Substitutions in a minibinder against a Companilactobacillus glycosyltransferase

The target is a glycosyltransferase from Companilactobacillus, possibly a single domain of it.

Target sequence: MTKEAYIIFSKIPEPGYVKTRLQPDLSAEESARVQLIMLNKLIRNSKELSKSMTIFFAYQGFDNLITSRFLSGLPSFIHTFPQKQGSLGMKMSSAIQNVQDQGFGHVILTGSDVPQLNSEIIYKANESLNTNNIVLGPTYDGGYYLFGTSIYNVDPYLNTDISWSTSSVLDTTINLIHESNQKLYLMPTMVDVDFKADLNKVKEYVEE

Starting binder: QKVLTAKEIFILEIIFMFFLTRLEEKLEEDPGNSEALLELVKMFKEAYEDFRDNRSNEKAFVDFFYSFLDREDLRELYQ

All structures and effects on binding described here are computed predictions, not measurements.

1. F10->I/I11->L/M17->T makes predicted binding much weaker than for the starting binder, which remains the running best. In the binder's first helix, F10 lies against target P13, E14, P15, A32, L36 and I66, I11 against L65, I66 and R69, and M17 against L36 and N40. The variant cannot be placed reliably, so the cause is unresolved.

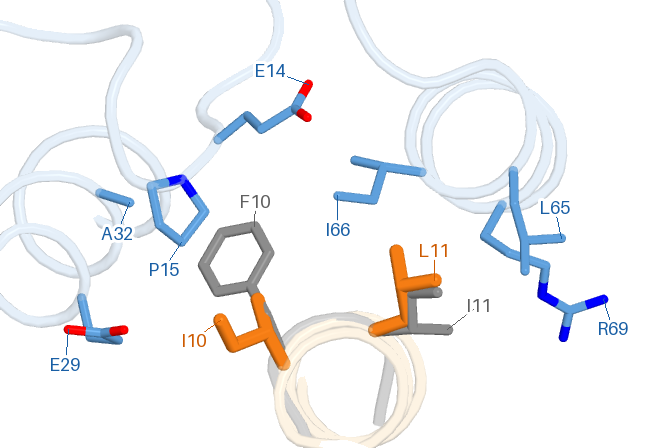
F10->I and I11->L, overlaid on the earlier pose near target P15, A32 and I66, with old side chains gray, new ones orange and target residues blue. Each close-up shows one of several predicted models, with close polar atoms joined by dashes; the text follows the consensus of the predictions, so the two can differ.

2. I11->F/F18->Y is expected to hurt greatly. Binder F18 normally meets target F70, G73 and L74, a nonpolar patch that may not suit a hydroxyl, although without a dependable pose this is conjecture.

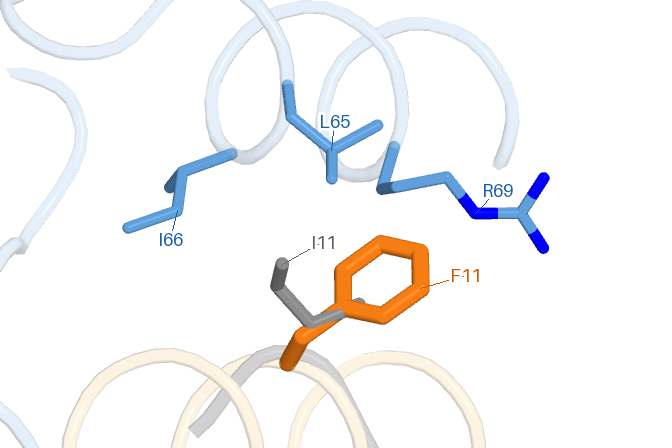
I11->F, overlaid on the earlier pose beside target L65, I66 and R69.

3. With F18->M/R52->T, predicted binding is weaker. The ring facing target F70 becomes a flexible chain, and the second helix loses an arginine that grazes target R33. The new placement is too uncertain to interpret.

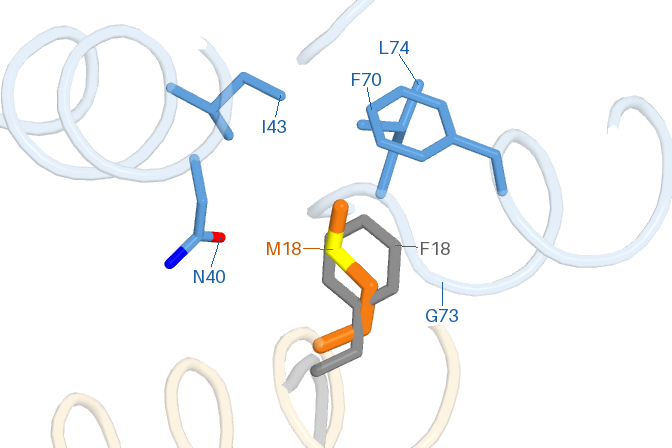
F18->M near target I43, F70, G73 and L74.

4. F10->I/E13->I/M17->T is expected to hurt severely. Binder E13 forms a salt bridge with target R33, which isoleucine cannot reproduce. That may contribute, but again no trustworthy pose emerges.

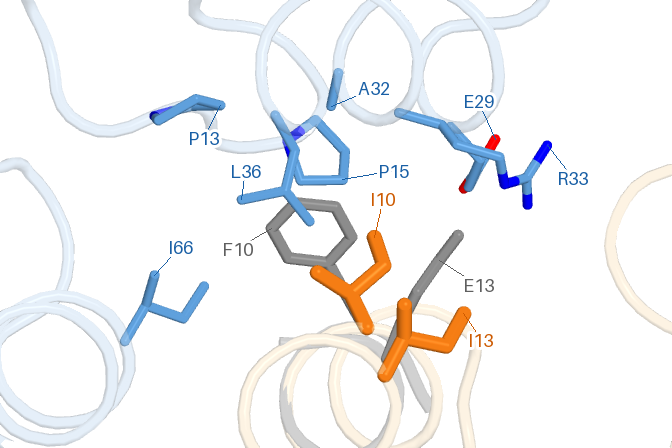
F10->I and E13->I, overlaid on the earlier pose near target P15, R33 and L36.

5. For I11->L/I15->D/T21->N, predicted binding is stronger, and the variant becomes the running best. Binder I15 only brushes target R69, whereas D15 forms a salt bridge with it, a plausible source of the gain. L11 keeps the isoleucine's contacts, and N21 preserves the hydrogen bond to target N40. Binder F18 also reaches target I43.

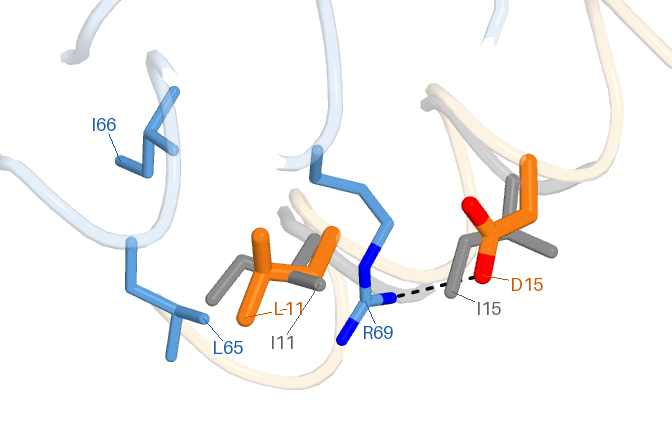
I11->L and I15->D beside target L65, I66 and R69.

6. L11->Y/M17->R leaves predicted binding far weaker than the running best. A bulky polar ring replaces the leucine on target L65 and I66, and a positive charge arrives beside target N40, on a face rich in arginine. Either could be unfavorable, but the pose is unreliable.

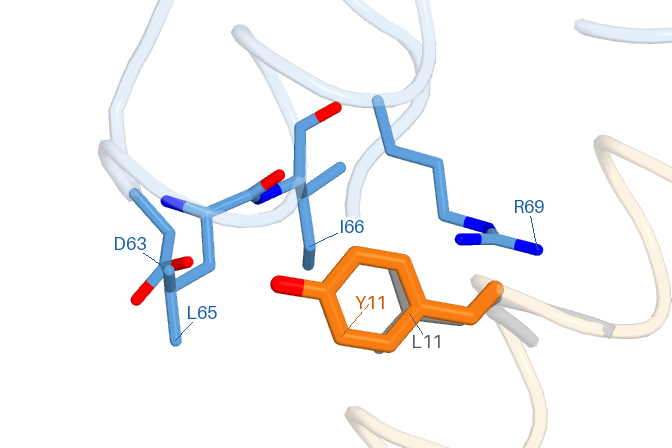
L11->Y near target D63, L65, I66 and R69.

7. F10->S/L11->F is expected to hurt. Binder F11 retains the leucine's partners, but S10 makes only glancing contact where phenylalanine covers target P13, P15, A32 and L36. Serine is probably too small and polar for this hollow.

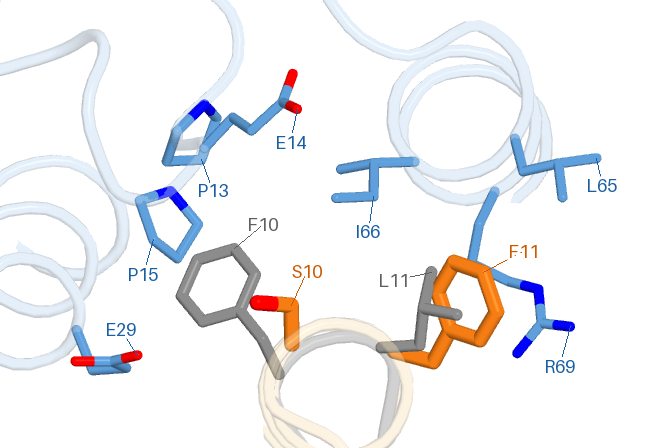
F10->S and L11->F near target P13, P15, L65 and I66.

8. I9->V/E25->D is expected to help and gives the new running best. Neither residue at binder position 9 touches the target consistently. E25 pairs with target K47, while the shorter D25 engages both K47 and R44, and binder E28 also pairs with R44. This fuller charge network probably explains the gain.

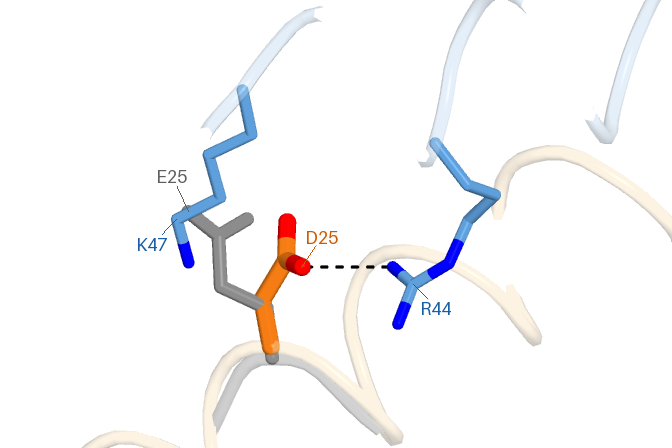
E25->D with target R44 and K47.

9. Predicted binding is much weaker with K7->W/Y48->F/R52->T. Binder W7 still rests on target L65 and I66 but forfeits the lysine's salt bridge to D63. In the second helix, F48 loses the tyrosine's contacts with target R33 and I37, while T52 still touches R33. Both losses may matter.

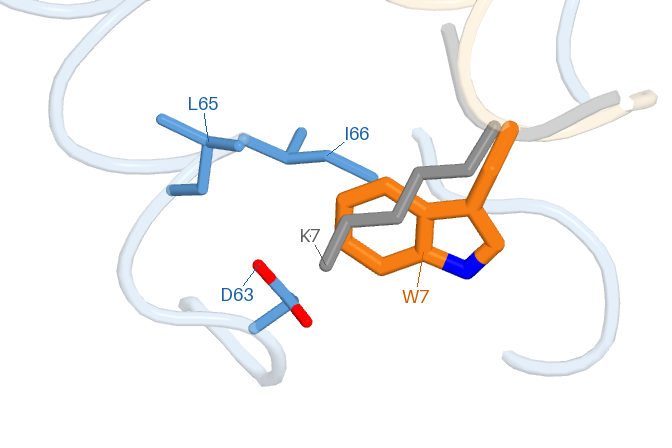
K7->W beside target D63, L65 and I66.

10. F10->I/M43->E is expected to hurt. Binder I10 gives up target P13, keeps P15 and A32, and adds L36 and I66, which hardly suggests a poor fit. Position 43 has no lasting target contact either way. Some packing by binder E13 and D15 disappears, but the contacts offer no clear explanation.

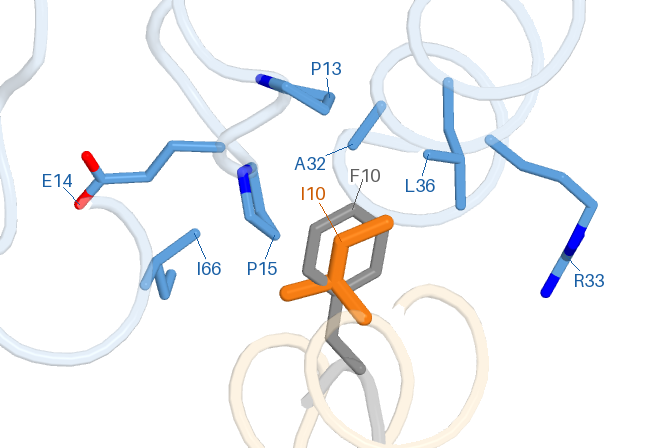
F10->I among target P13, P15, A32, L36 and I66.

11. With K7->L/F10->L, predicted binding is far weaker. Both leucines touch only target I66, so the salt bridge to D63 and the packing on P13, P15 and A32 vanish together. Hydrophobicity alone is apparently not enough at this end of the helix.

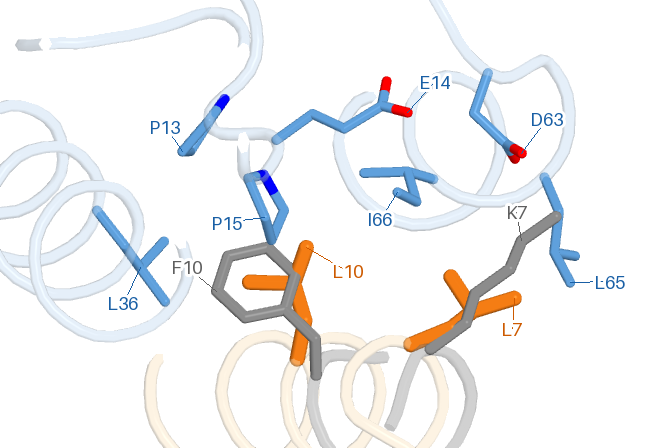
K7->L and F10->L near target P13, P15, D63 and I66.

12. L11->W/F18->N is expected to hurt. Binder W11 keeps the leucine's partners. N18 hydrogen-bonds to the backbone of target R69 but abandons I43, F70 and L74. The binder shifts, and its K7 loses target D63, L65 and I66. One hydrogen bond seems poor compensation for the lost packing.

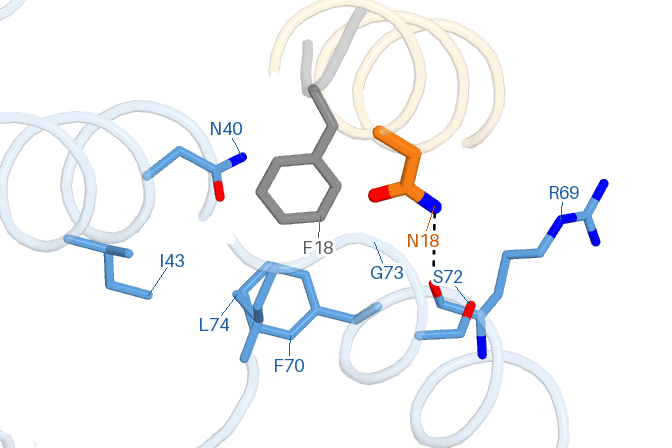
F18->N near target I43, R69, F70 and G73.

13. For L4->Y/E13->S/M17->T, predicted binding is weaker. Binder position 4, in a loop, stays clear of the target, and T17 contacts target N40 and L36. The clearest loss is at position 13, where short, neutral serine cannot maintain the salt bridge to target R33.

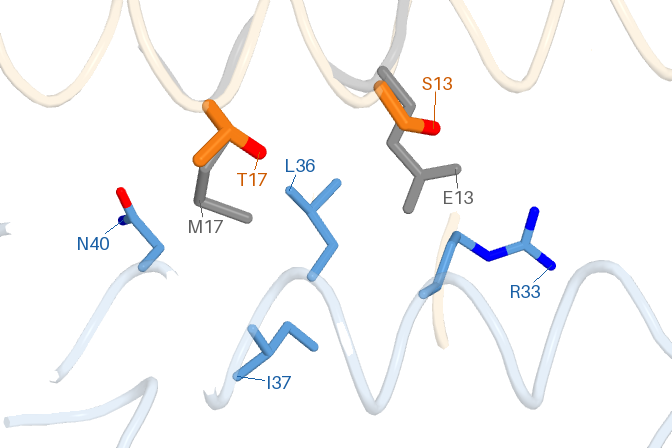
E13->S and M17->T near target R33, L36 and N40.

14. Y48->K/R52->E is expected to hurt. Binder E52 still touches target R33, but K48 loses the tyrosine's packing on R33 and I37. Binder E13 and F51 also lose packing on R33, while binder R55 comes close to its like charge. The second helix's support of this region appears disturbed.

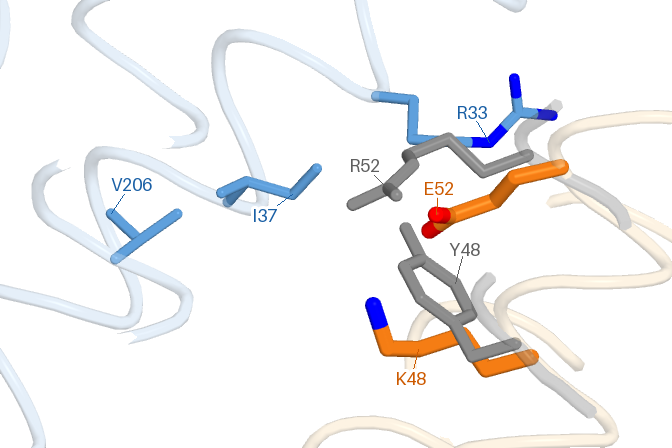
Y48->K and R52->E near target R33 and I37.

15. F10->S/F18->S makes predicted binding weaker. Binder S10 retains only target P15, and S18 merely skims G73, leaving I43, F70 and L74. Small polar side chains probably leave both hydrophobic patches underfilled.

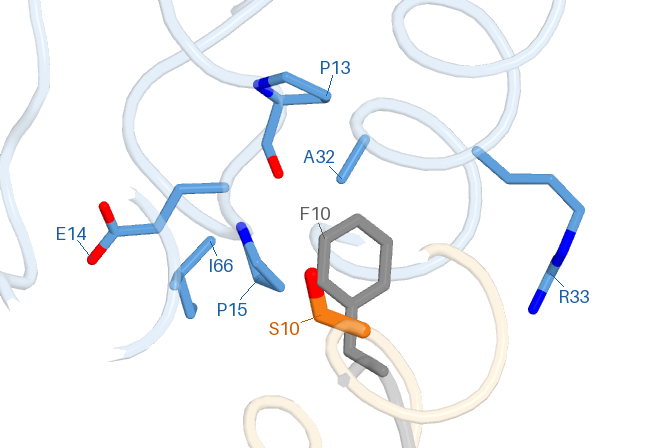
F10->S near target P13, P15 and A32.

16. With F10->I/Y66->K, predicted binding is stronger, and this becomes the running best. Binder I10 again trades target P13 for L36 and I66, and binder K2 gains a salt bridge to target E29. Position 66, in the binder's third helix, makes no steady target contact. Variant 10 shares F10->I yet fares worse, so the accompanying substitutions evidently matter, perhaps through the binder's fold.

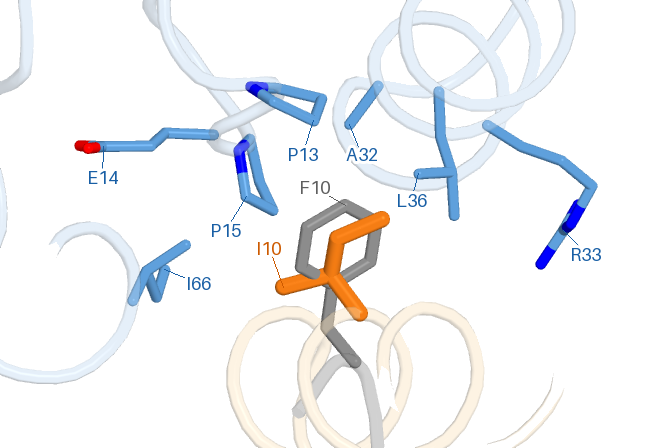
F10->I among target P15, A32, L36 and I66.

17. M17->T/A47->G is expected to hurt. Binder T17 keeps target N40 but loses the methionine's contact with L36. Position 47 makes no steady target contact, yet glycine may loosen the second helix, whose Y48 and F51 lose their packing on target I37 and R33.

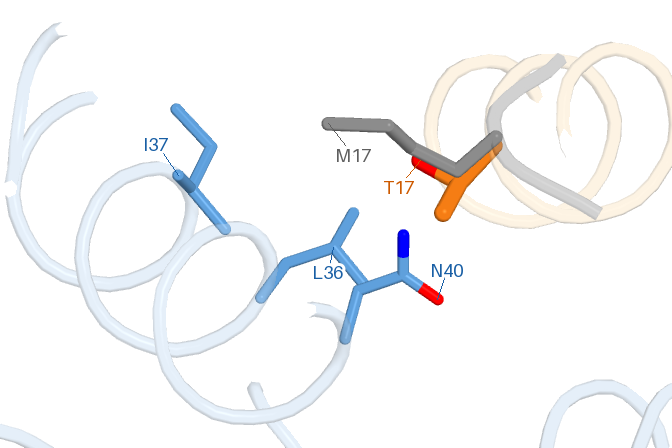
M17->T near target L36, I37 and N40.

18. Predicted binding is weaker with M17->T/E39->A/M43->E. Binder positions 39 and 43 stay off the interface, T17 again misses target L36, and binder K2 and A6 lose target E29. Every variant containing M17->T fares worse, suggesting that methionine is preferable, although none tests it alone.

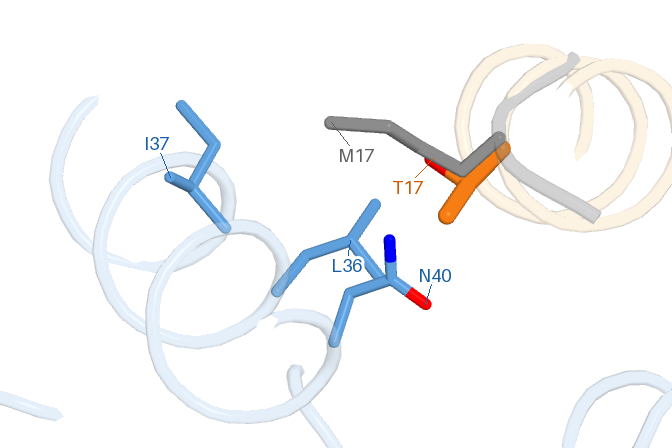
M17->T beside target L36, I37 and N40.

The overall best is variant 16, which carries I9->V/F10->I/I11->L/I15->D/T21->N/E25->D/Y66->K. Its interface is modelled with confidence, and its predicted binding is much stronger than that of the starting binder.

Final binder: QKVLTAKEVILLEIDFMFFLNRLEDKLEEDPGNSEALLELVKMFKEAYEDFRDNRSNEKAFVDFFKSFLDREDLRELYQ

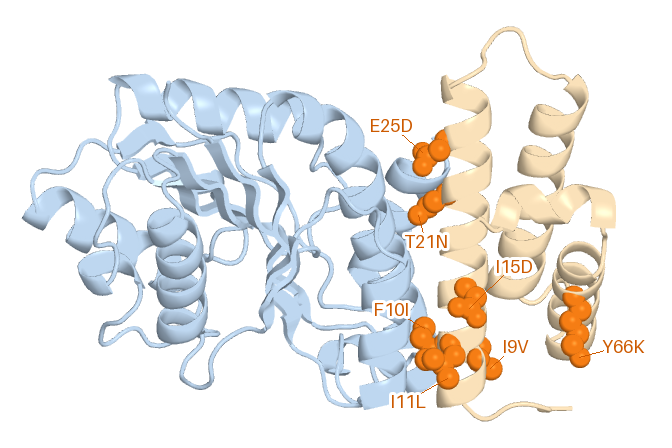
The final complex, with the target pale blue, the binder pale orange and side chains that differ from the start as orange spheres.

The predictions favor a helix with a hydrophobic stripe bordered by complementary charges. The stripe comprises binder I10 against target P15, A32, L36 and I66, L11 against L65 and I66, I14 against L36 and F70, M17 against L36 and N40, and F18 against I43, F70 and G73. Around it, the favored pattern is acidic: binder E13 for target R33, D15 for R69, and E24, D25 and E28 for the R44 and K47 patch. Binder K7 and K2 supply positive charge for target D63 and E29, N21 hydrogen-bonds to target N40, and Y48, F51 and R52 cover target R33 and I37 from the second helix.

The predictions disfavor variants with small polar residues at binder positions 10 or 18, aromatic rings at 11, threonine or arginine at 17, uncharged residues at 7 or 13, or a replacement for Y48. Because substitutions are always tested in combination, each of these preferences is an inference.